# A minibinder for a Thermotogota DUF503 protein

A leucine near the end of a helix, flanked by tyrosines on one side and acidic residues on the other, marks this site on the DUF503 domain-containing protein from Thermotogota. All structures and binding effects described here are computed predictions, not measurements.

Target sequence: MNIGVVNLRVRLFGVRSLKEKRGILRRLMNDLRKKYNISISEVGAHDSKNFFEIGIAMVNTDKAFIEKVFDAIIDYLELYPGMEVEEAEREVW

Starting minibinder, 85 residues: SDPEEELAIGMAVVDSLDEYGDQLDPSLSIAEVGELLREAAIRLLEETLARYASRPFTEAEKARLLRKFNRRVDRMLARAKKERQ

The predicted pose of the binder on its target:
Amino acid sequence: MNIGVVNLRVRLFGVRSLKEKRGILRRLMNDLRKKYNISISEVGAHDSKNFFEIGIAMVNTDKAFIEKVFDAIIDYLELYPGMEVEEAEREVW
Amino acid sequence: SDPEEELAIGMAVVDSLDEYGDQLDPSLSIAEVGELLREAAIRLLEETLARYASRPFTEAEKARLLRKFNRRVDRMLARAKKERQ
Repeated sequence: MNIGVVNLRVRLFGVRSLKEKRGILRRLMNDLRKKYNISISEVGAHDSKNFFEIGIAMVNTDKAFIEKVFDAIIDYLELYPGMEVEEAEREVW
Repeated sequence: SDPEEELAIGMAVVDSLDEYGDQLDPSLSIAEVGELLREAAIRLLEETLARYASRPFTEAEKARLLRKFNRRVDRMLARAKKERQ
């Protein structure tokens, strides 16, 4: 059994309010939960309209598959217009 | 511009870039792989836009995508370097 965790700090451009950020983030996290078998939550930058921080956890029998899922999530966030992944810290054991 | 289309174009290019990278000669140096991947990102973006875009992308939109692809290449090279250790 392998456990993966990743902490992502994402910069937002063009967001005008915390309400707008929270709507974007809620939709984003719901979409990721539907696509991947992960646990995901906002873990920092709660009061910033310019950033969000999310933590993601996943269990799987295949460590390489966990790494692939985390890479796919980072690609999605990086390619999303108005977003840029600033930091990604992961550990898989 | 349509954010959904920009995202779809970006994901298609990343998929093509990964496929291209998987076909590269494993004896190439990290520097050589990097040069080929960055060059391919430019070409694959133009090919993907020509095939799938519903309208012309501005130079600003293309530059934004290429910057993101170059950041993606940096991650690919870091992973390849780690795997060789």

That leucine, target Leu79, meets the binder's first and third helices. Each round mutates the current lead, which is initially the starting design.

## Round 1: Met11→Asn and Lys68→Asn

With Met11→Asn and Lys68→Asn, predicted affinity falls sharply. In the lead, Met11 on helix 1 rests against target Leu79, while Lys68 on helix 3 hydrogen-bonds to the target backbone at Glu78, Tyr80 and Met83. Short, polar asparagine seems ill suited to either job, but the variant cannot be placed reliably, and the two effects cannot be separated.

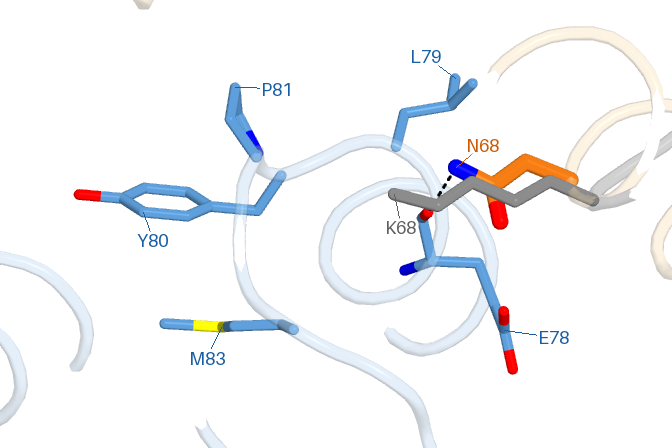
Lys68→Asn near target Glu78, Leu79, Tyr80 and Met83, with the old side chain gray, the new one orange and target residues blue. Here and below, any dashes link polar atoms that lie close in one sampled model; the text counts only contacts that most of the models share.

## Round 2: Met11→Thr and Lys68→Asn

Pairing Met11→Thr with Lys68→Asn is predicted to weaken binding greatly. Again no dependable complex emerges. The shared loss of lysine is a plausible cause, although threonine also lacks methionine's long nonpolar reach toward target Leu79.

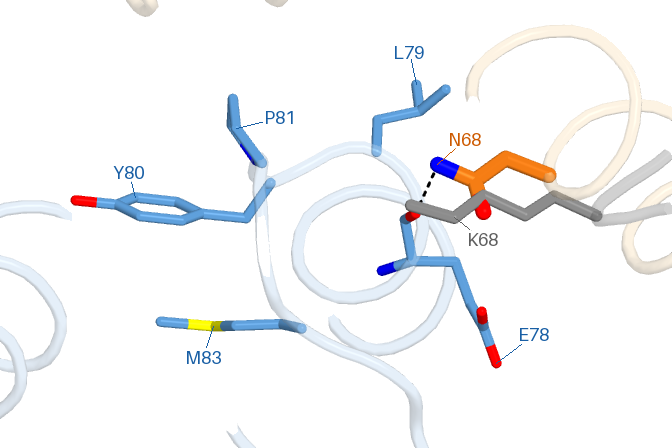
Lys68→Asn beside target Glu78, Leu79, Tyr80, Pro81 and Met83.

## Round 3: Gly10→Trp

Gly10→Trp is expected to reduce affinity severely. The lead's Gly10, in helix 1, only grazes target Leu79. The variant's placement is uncertain, but a bulky indole probably prevents the close approach that glycine allows.

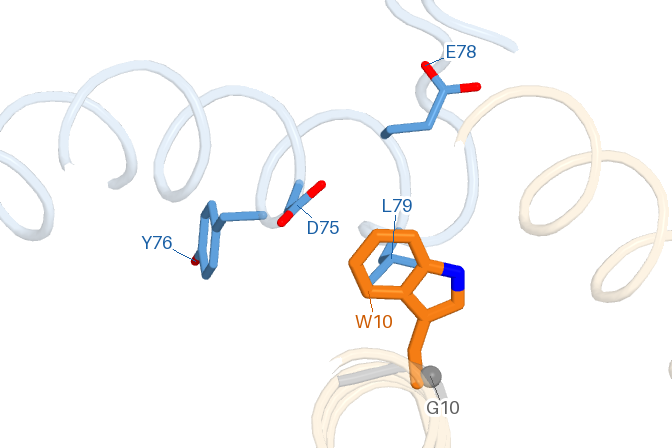
Gly10→Trp laid onto the earlier design's pose, with target Asp75, Tyr76, Glu78 and Leu79.

## Round 4: Val14→Ile

Val14→Ile leaves predicted affinity about level, so valine stays. This helix 1 valine sits against target Leu79, whereas isoleucine merely brushes Leu79 and Asp75. Binder Pro3 also loses contact with target Pro81. The extra carbon appears to add no useful packing.

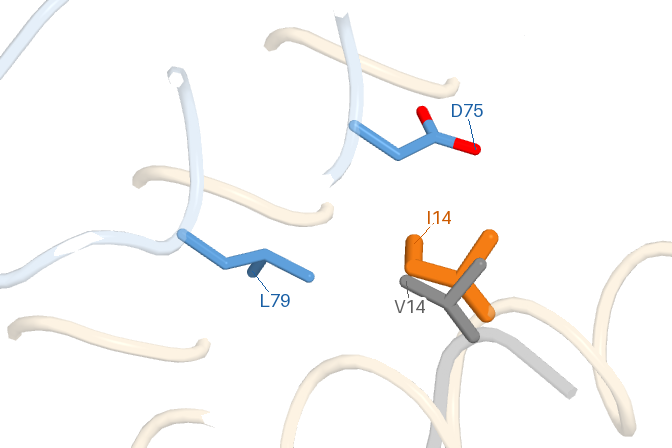
Val14→Ile beside target Asp75 and Leu79.

## Round 5: Leu7→His

Predicted affinity rises sharply with Leu7→His, and this variant becomes the current lead. On helix 1, leucine lies against target Tyr76, Leu79 and Tyr80. Histidine keeps those contacts, reaches target Pro81 and hydrogen-bonds to the Tyr76 backbone, while binder Met11 gains contact with Tyr76. A flat ring with polar nitrogens plausibly suits a patch offering both nonpolar surface and accessible backbone.

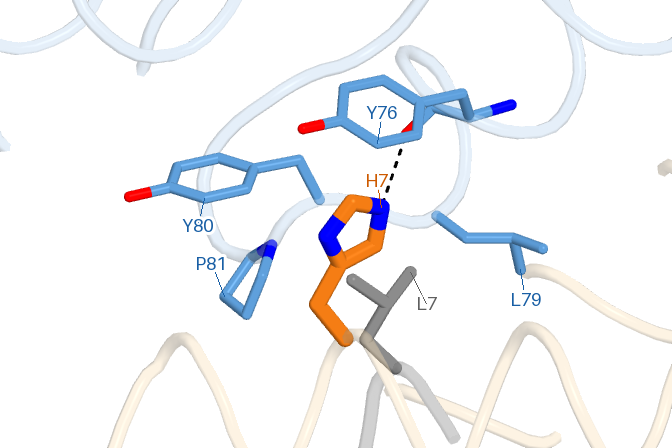
Leu7→His among target Tyr76, Leu79, Tyr80 and Pro81.

## Round 6: Phe69→Arg

Phe69→Arg brings a large decrease in predicted affinity. The lead's Phe69 extends from helix 3 to target Leu79, and the variant has no trustworthy bound arrangement. Placing a charge against that leucine is probably costly, and may also disturb packing between the binder's helices.

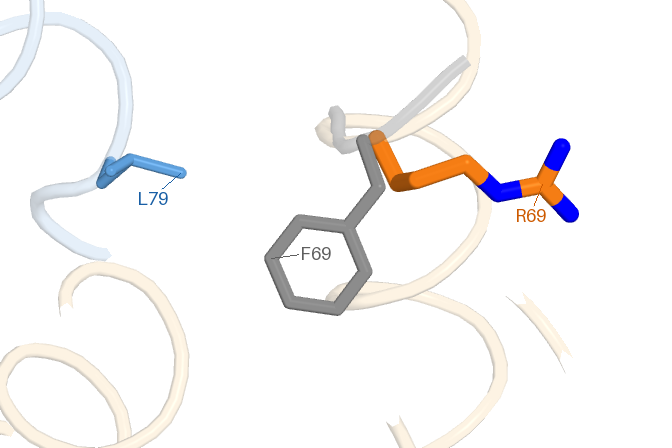
Phe69→Arg next to target Leu79.

## Round 7: Gly10→Val

With Gly10→Val, binding is predicted to weaken drastically. Glycine's glancing contact with target Leu79 gives way to an unreliable model of the complex. Since valine and tryptophan fare alike, this position seems to lack room for even a modest branched side chain.

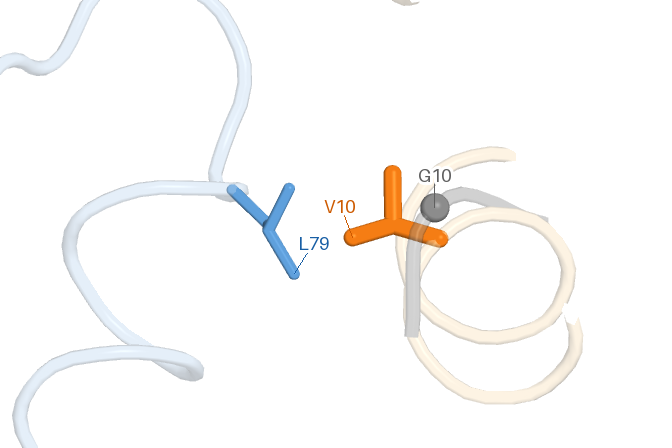
Gly10→Val laid onto the earlier design's pose, beside target Leu79.

## Round 8: Arg72→Lys

Arg72→Lys is expected to enhance affinity and is carried forward. Both side chains reach from helix 3 to lie against target Asp75 and form a salt bridge with it. Elsewhere, binder Val14 gains contact with target Asp75, and binder Arg75 with target Ile74. Lysine's smaller charged tip may let these neighbors settle closer.

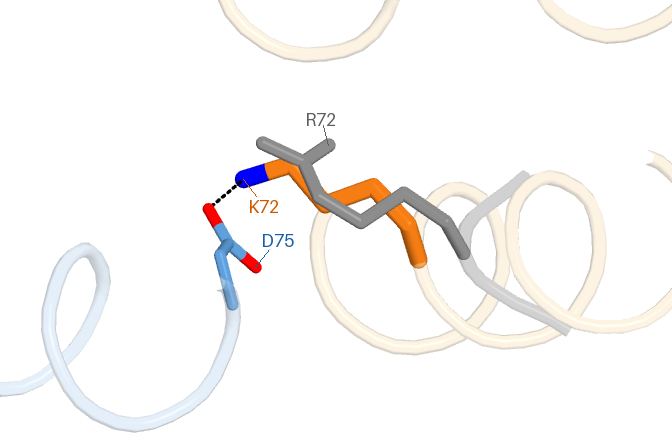
Arg72→Lys facing target Asp75.

## Round 9: Met11→Lys and Lys68→Trp

Predicted affinity falls steeply when Met11→Lys accompanies Lys68→Trp. The lead's Met11 touches target Asp75, Tyr76 and Leu79, so lysine would bring charge into a largely nonpolar contact. Tryptophan is unlikely to reproduce the hydrogen bonds from binder Lys68 to the target backbone. Either could be responsible, and no credible complex is available to decide.

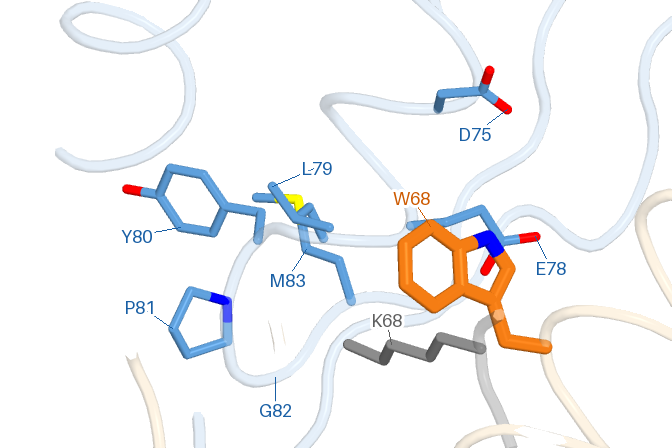
Lys68→Trp near target Asp75 and the stretch from Glu78 to Met83.

## Round 10: His7→Phe and Phe57→Tyr

Together, His7→Phe and Phe57→Tyr make little difference to predicted affinity, and neither is kept. Phenylalanine covers the same target residues as histidine but cannot hydrogen-bond to the Tyr76 backbone. Binder Glu6, Lys68 and Phe69 lose contacts with target Pro81, Tyr80 and Leu79, respectively. Binder position 57, in a loop, has no persistent target contact in either form. These losses do not explain the level outcome.

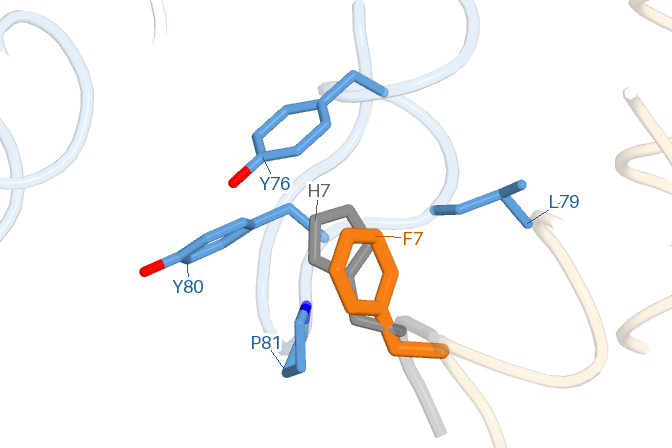
His7→Phe among target Tyr76, Leu79, Tyr80 and Pro81.

## Round 11: Arg75→Leu

Arg75→Leu is predicted to weaken binding. From helix 3, arginine touches target Ile74 and forms a salt bridge with target Asp75, while the shorter, neutral leucine holds neither. A new bridge between binder Glu4 and target Arg27 apparently does not compensate.

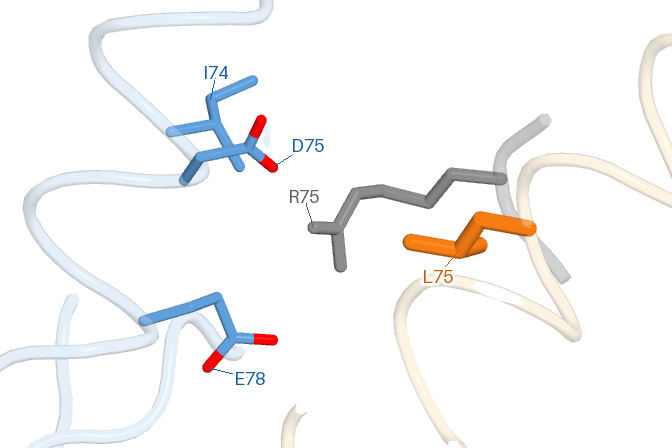
Arg75→Leu near target Ile74, Asp75 and Glu78.

## Round 12: Pro3→Tyr and Arg75→Asn

Combining Pro3→Tyr with Arg75→Asn is expected to reduce affinity greatly. At the start of helix 1, tyrosine meets target Pro81 as proline does. Asparagine gives up arginine's contacts, binder Lys68 no longer lies against target Glu78, and binder Arg71 loses its hydrogen bond to the target Val85 backbone. Round 11 suggests that losing arginine contributes, but tyrosine's share is unknown.

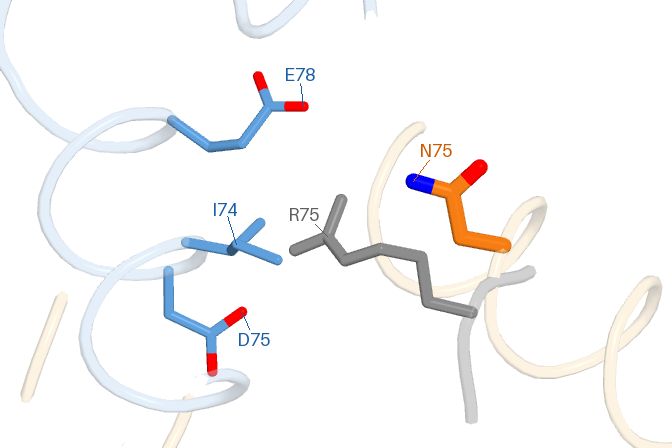
Arg75→Asn near target Ile74, Asp75 and Glu78.

## Round 13: Lys68→His

Predicted affinity decreases with Lys68→His. Histidine hydrogen-bonds to target Asp75 and still touches Leu79, but lysine's bonds to the target backbone vanish, and binder Pro3, Glu6 and His7 lose contact with target Pro81. New salt bridges join binder Asp22 to the target's own Lys68, and binder Arg75 to target Glu78. They seem a poor exchange for a long, positive side chain at the end of the target helix, where backbone carbonyls are exposed.

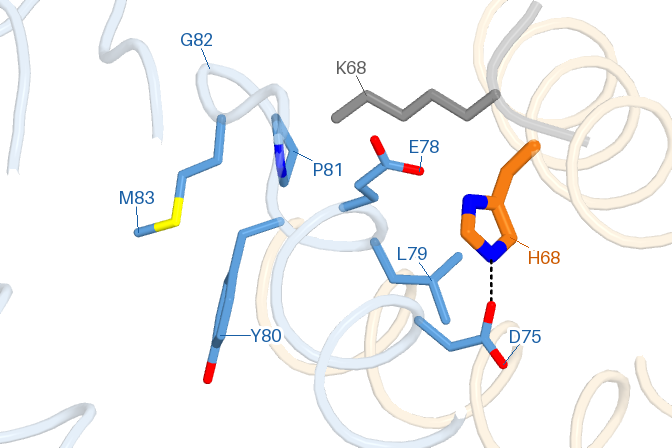
Lys68→His near target Asp75 and the stretch from Glu78 to Met83.

## Round 14: Pro3→Asp and Arg64→Phe

Pro3→Asp with Arg64→Phe is predicted to strengthen binding, and both enter the current lead. Aspartate keeps the contact with target Pro81. On helix 3, Phe64 skims target Glu78 and Leu79, where arginine has no lasting contact.

Binder Lys68 gains salt bridges to target Glu78 and Glu84, and binder Arg75 also pairs with Glu78. These may outweigh the loss of the Lys68 bond to target Tyr80 and of the contacts from binder Glu6 and His7 to Pro81. Neither mutation can be credited alone.

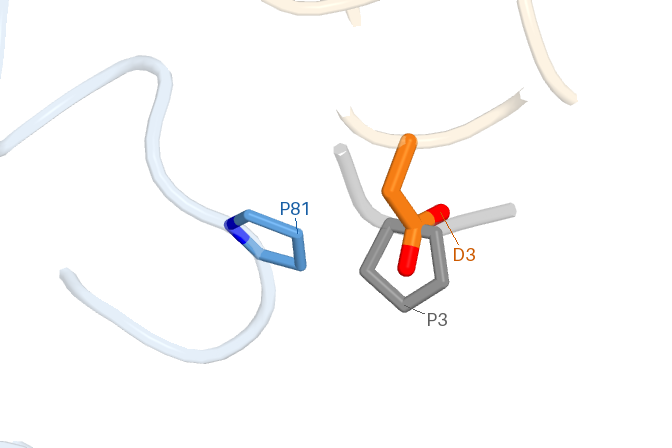
Pro3→Asp beside target Pro81.

## Round 15: Lys72→Asn

After Lys72→Asn, predicted affinity falls a long way. Lysine's salt bridge to target Asp75 is replaced by a faint touch. Binder Asp3 loses target Pro81, which binder Phe64 picks up, and binder Lys68 loses its bridge to target Glu84. Position 72 appears to need the length and charge that lysine and arginine share.

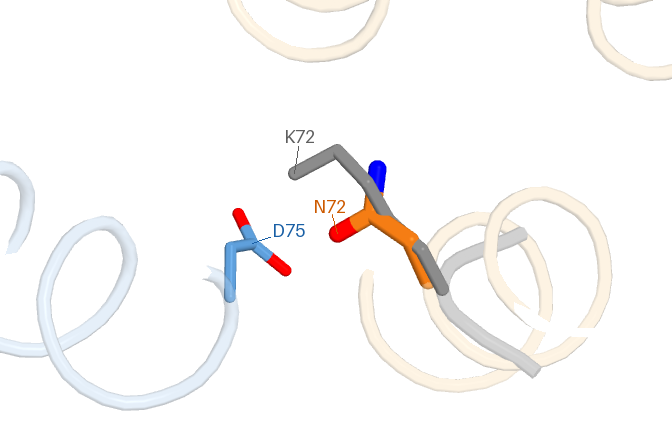
Lys72→Asn facing target Asp75.

## Round 16: Glu6→Val and Ser16→Arg

Expected affinity holds roughly steady with Glu6→Val and Ser16→Arg, so the lead is unchanged. Neither helix 1 position consistently contacts the target in the lead. Val6 just reaches target Pro81 and Arg16 finds no steady partner, suggesting that both are peripheral. Binder Phe64 settles against target Leu79 and Pro81 without evident benefit.

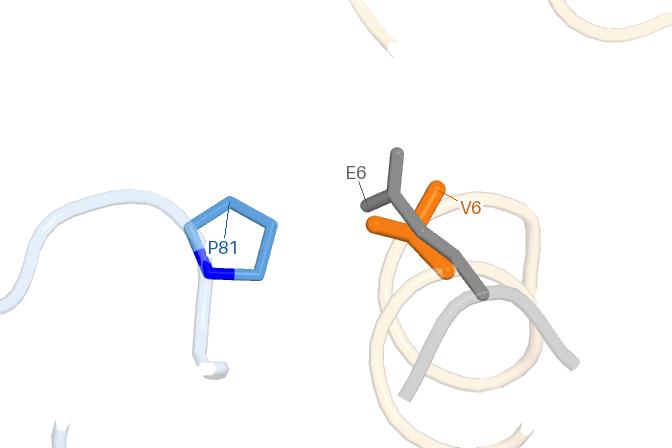
Glu6→Val beside target Pro81.

## Round 17: His7→Met

His7→Met leaves predicted affinity essentially unchanged, and histidine stays. Methionine loses the backbone hydrogen bond to target Tyr76, keeps contact with Tyr76 and Leu79, and adds Tyr80. As in round 10, the hydrogen bond looks dispensable, so it cannot by itself explain round 5. The contacts do not reveal why leucine fares so much worse.

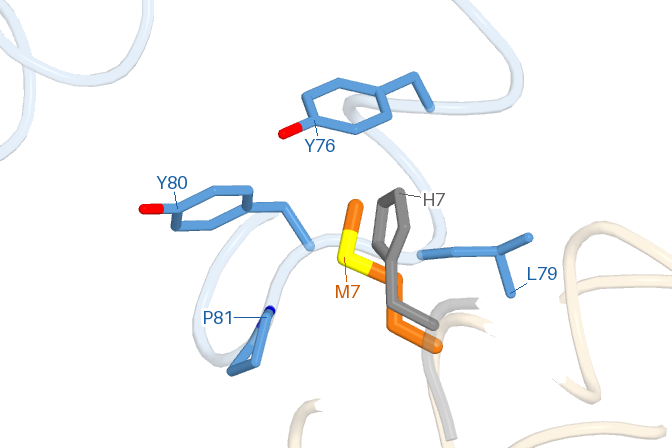
His7→Met among target Tyr76, Leu79, Tyr80 and Pro81.

## The final design

The best design overall is the round 14 lead, carrying Pro3→Asp, Leu7→His, Arg64→Phe and Arg72→Lys. Its predicted affinity is far above that of the start, and its interface is modelled with confidence.

Final sequence: SDDEEEHAIGMAVVDSLDEYGDQLDPSLSIAEVGELLREAAIRLLEETLARYASRPFTEAEKAFLLRKFNRKVDRMLARAKKERQ

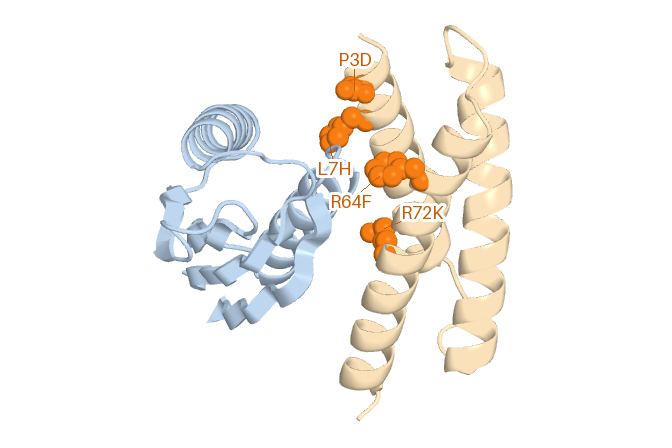
The whole final complex, with the target pale blue, the binder pale orange and side chains that differ from the start as orange spheres.

## What this target wants from a binder

The predictions favor close packing around target Tyr76 and Leu79. Histidine suits binder position 7, with methionine and probably phenylalanine comparable. Position 10 is best left as glycine, position 14 accepts valine or isoleucine, and position 69 prefers phenylalanine to arginine. Methionine looks sensible at 11, although it is never mutated alone.

They also favor long, positive side chains along helix 3. Binder Lys68 engages the target backbone at Glu78 and Met83, while binder Lys72 and Arg75 pair with target Asp75. The binder's untested Arg67, Arg71 and Arg79 extend this network across target Glu84, Glu78 and Asp71. Binder Asp3 and Phe64 are supported only as a pair.

The changes to avoid, by these predictions, are added bulk at position 10, new charge against target Leu79, and shorter or neutral side chains at binder positions 68, 72 and 75.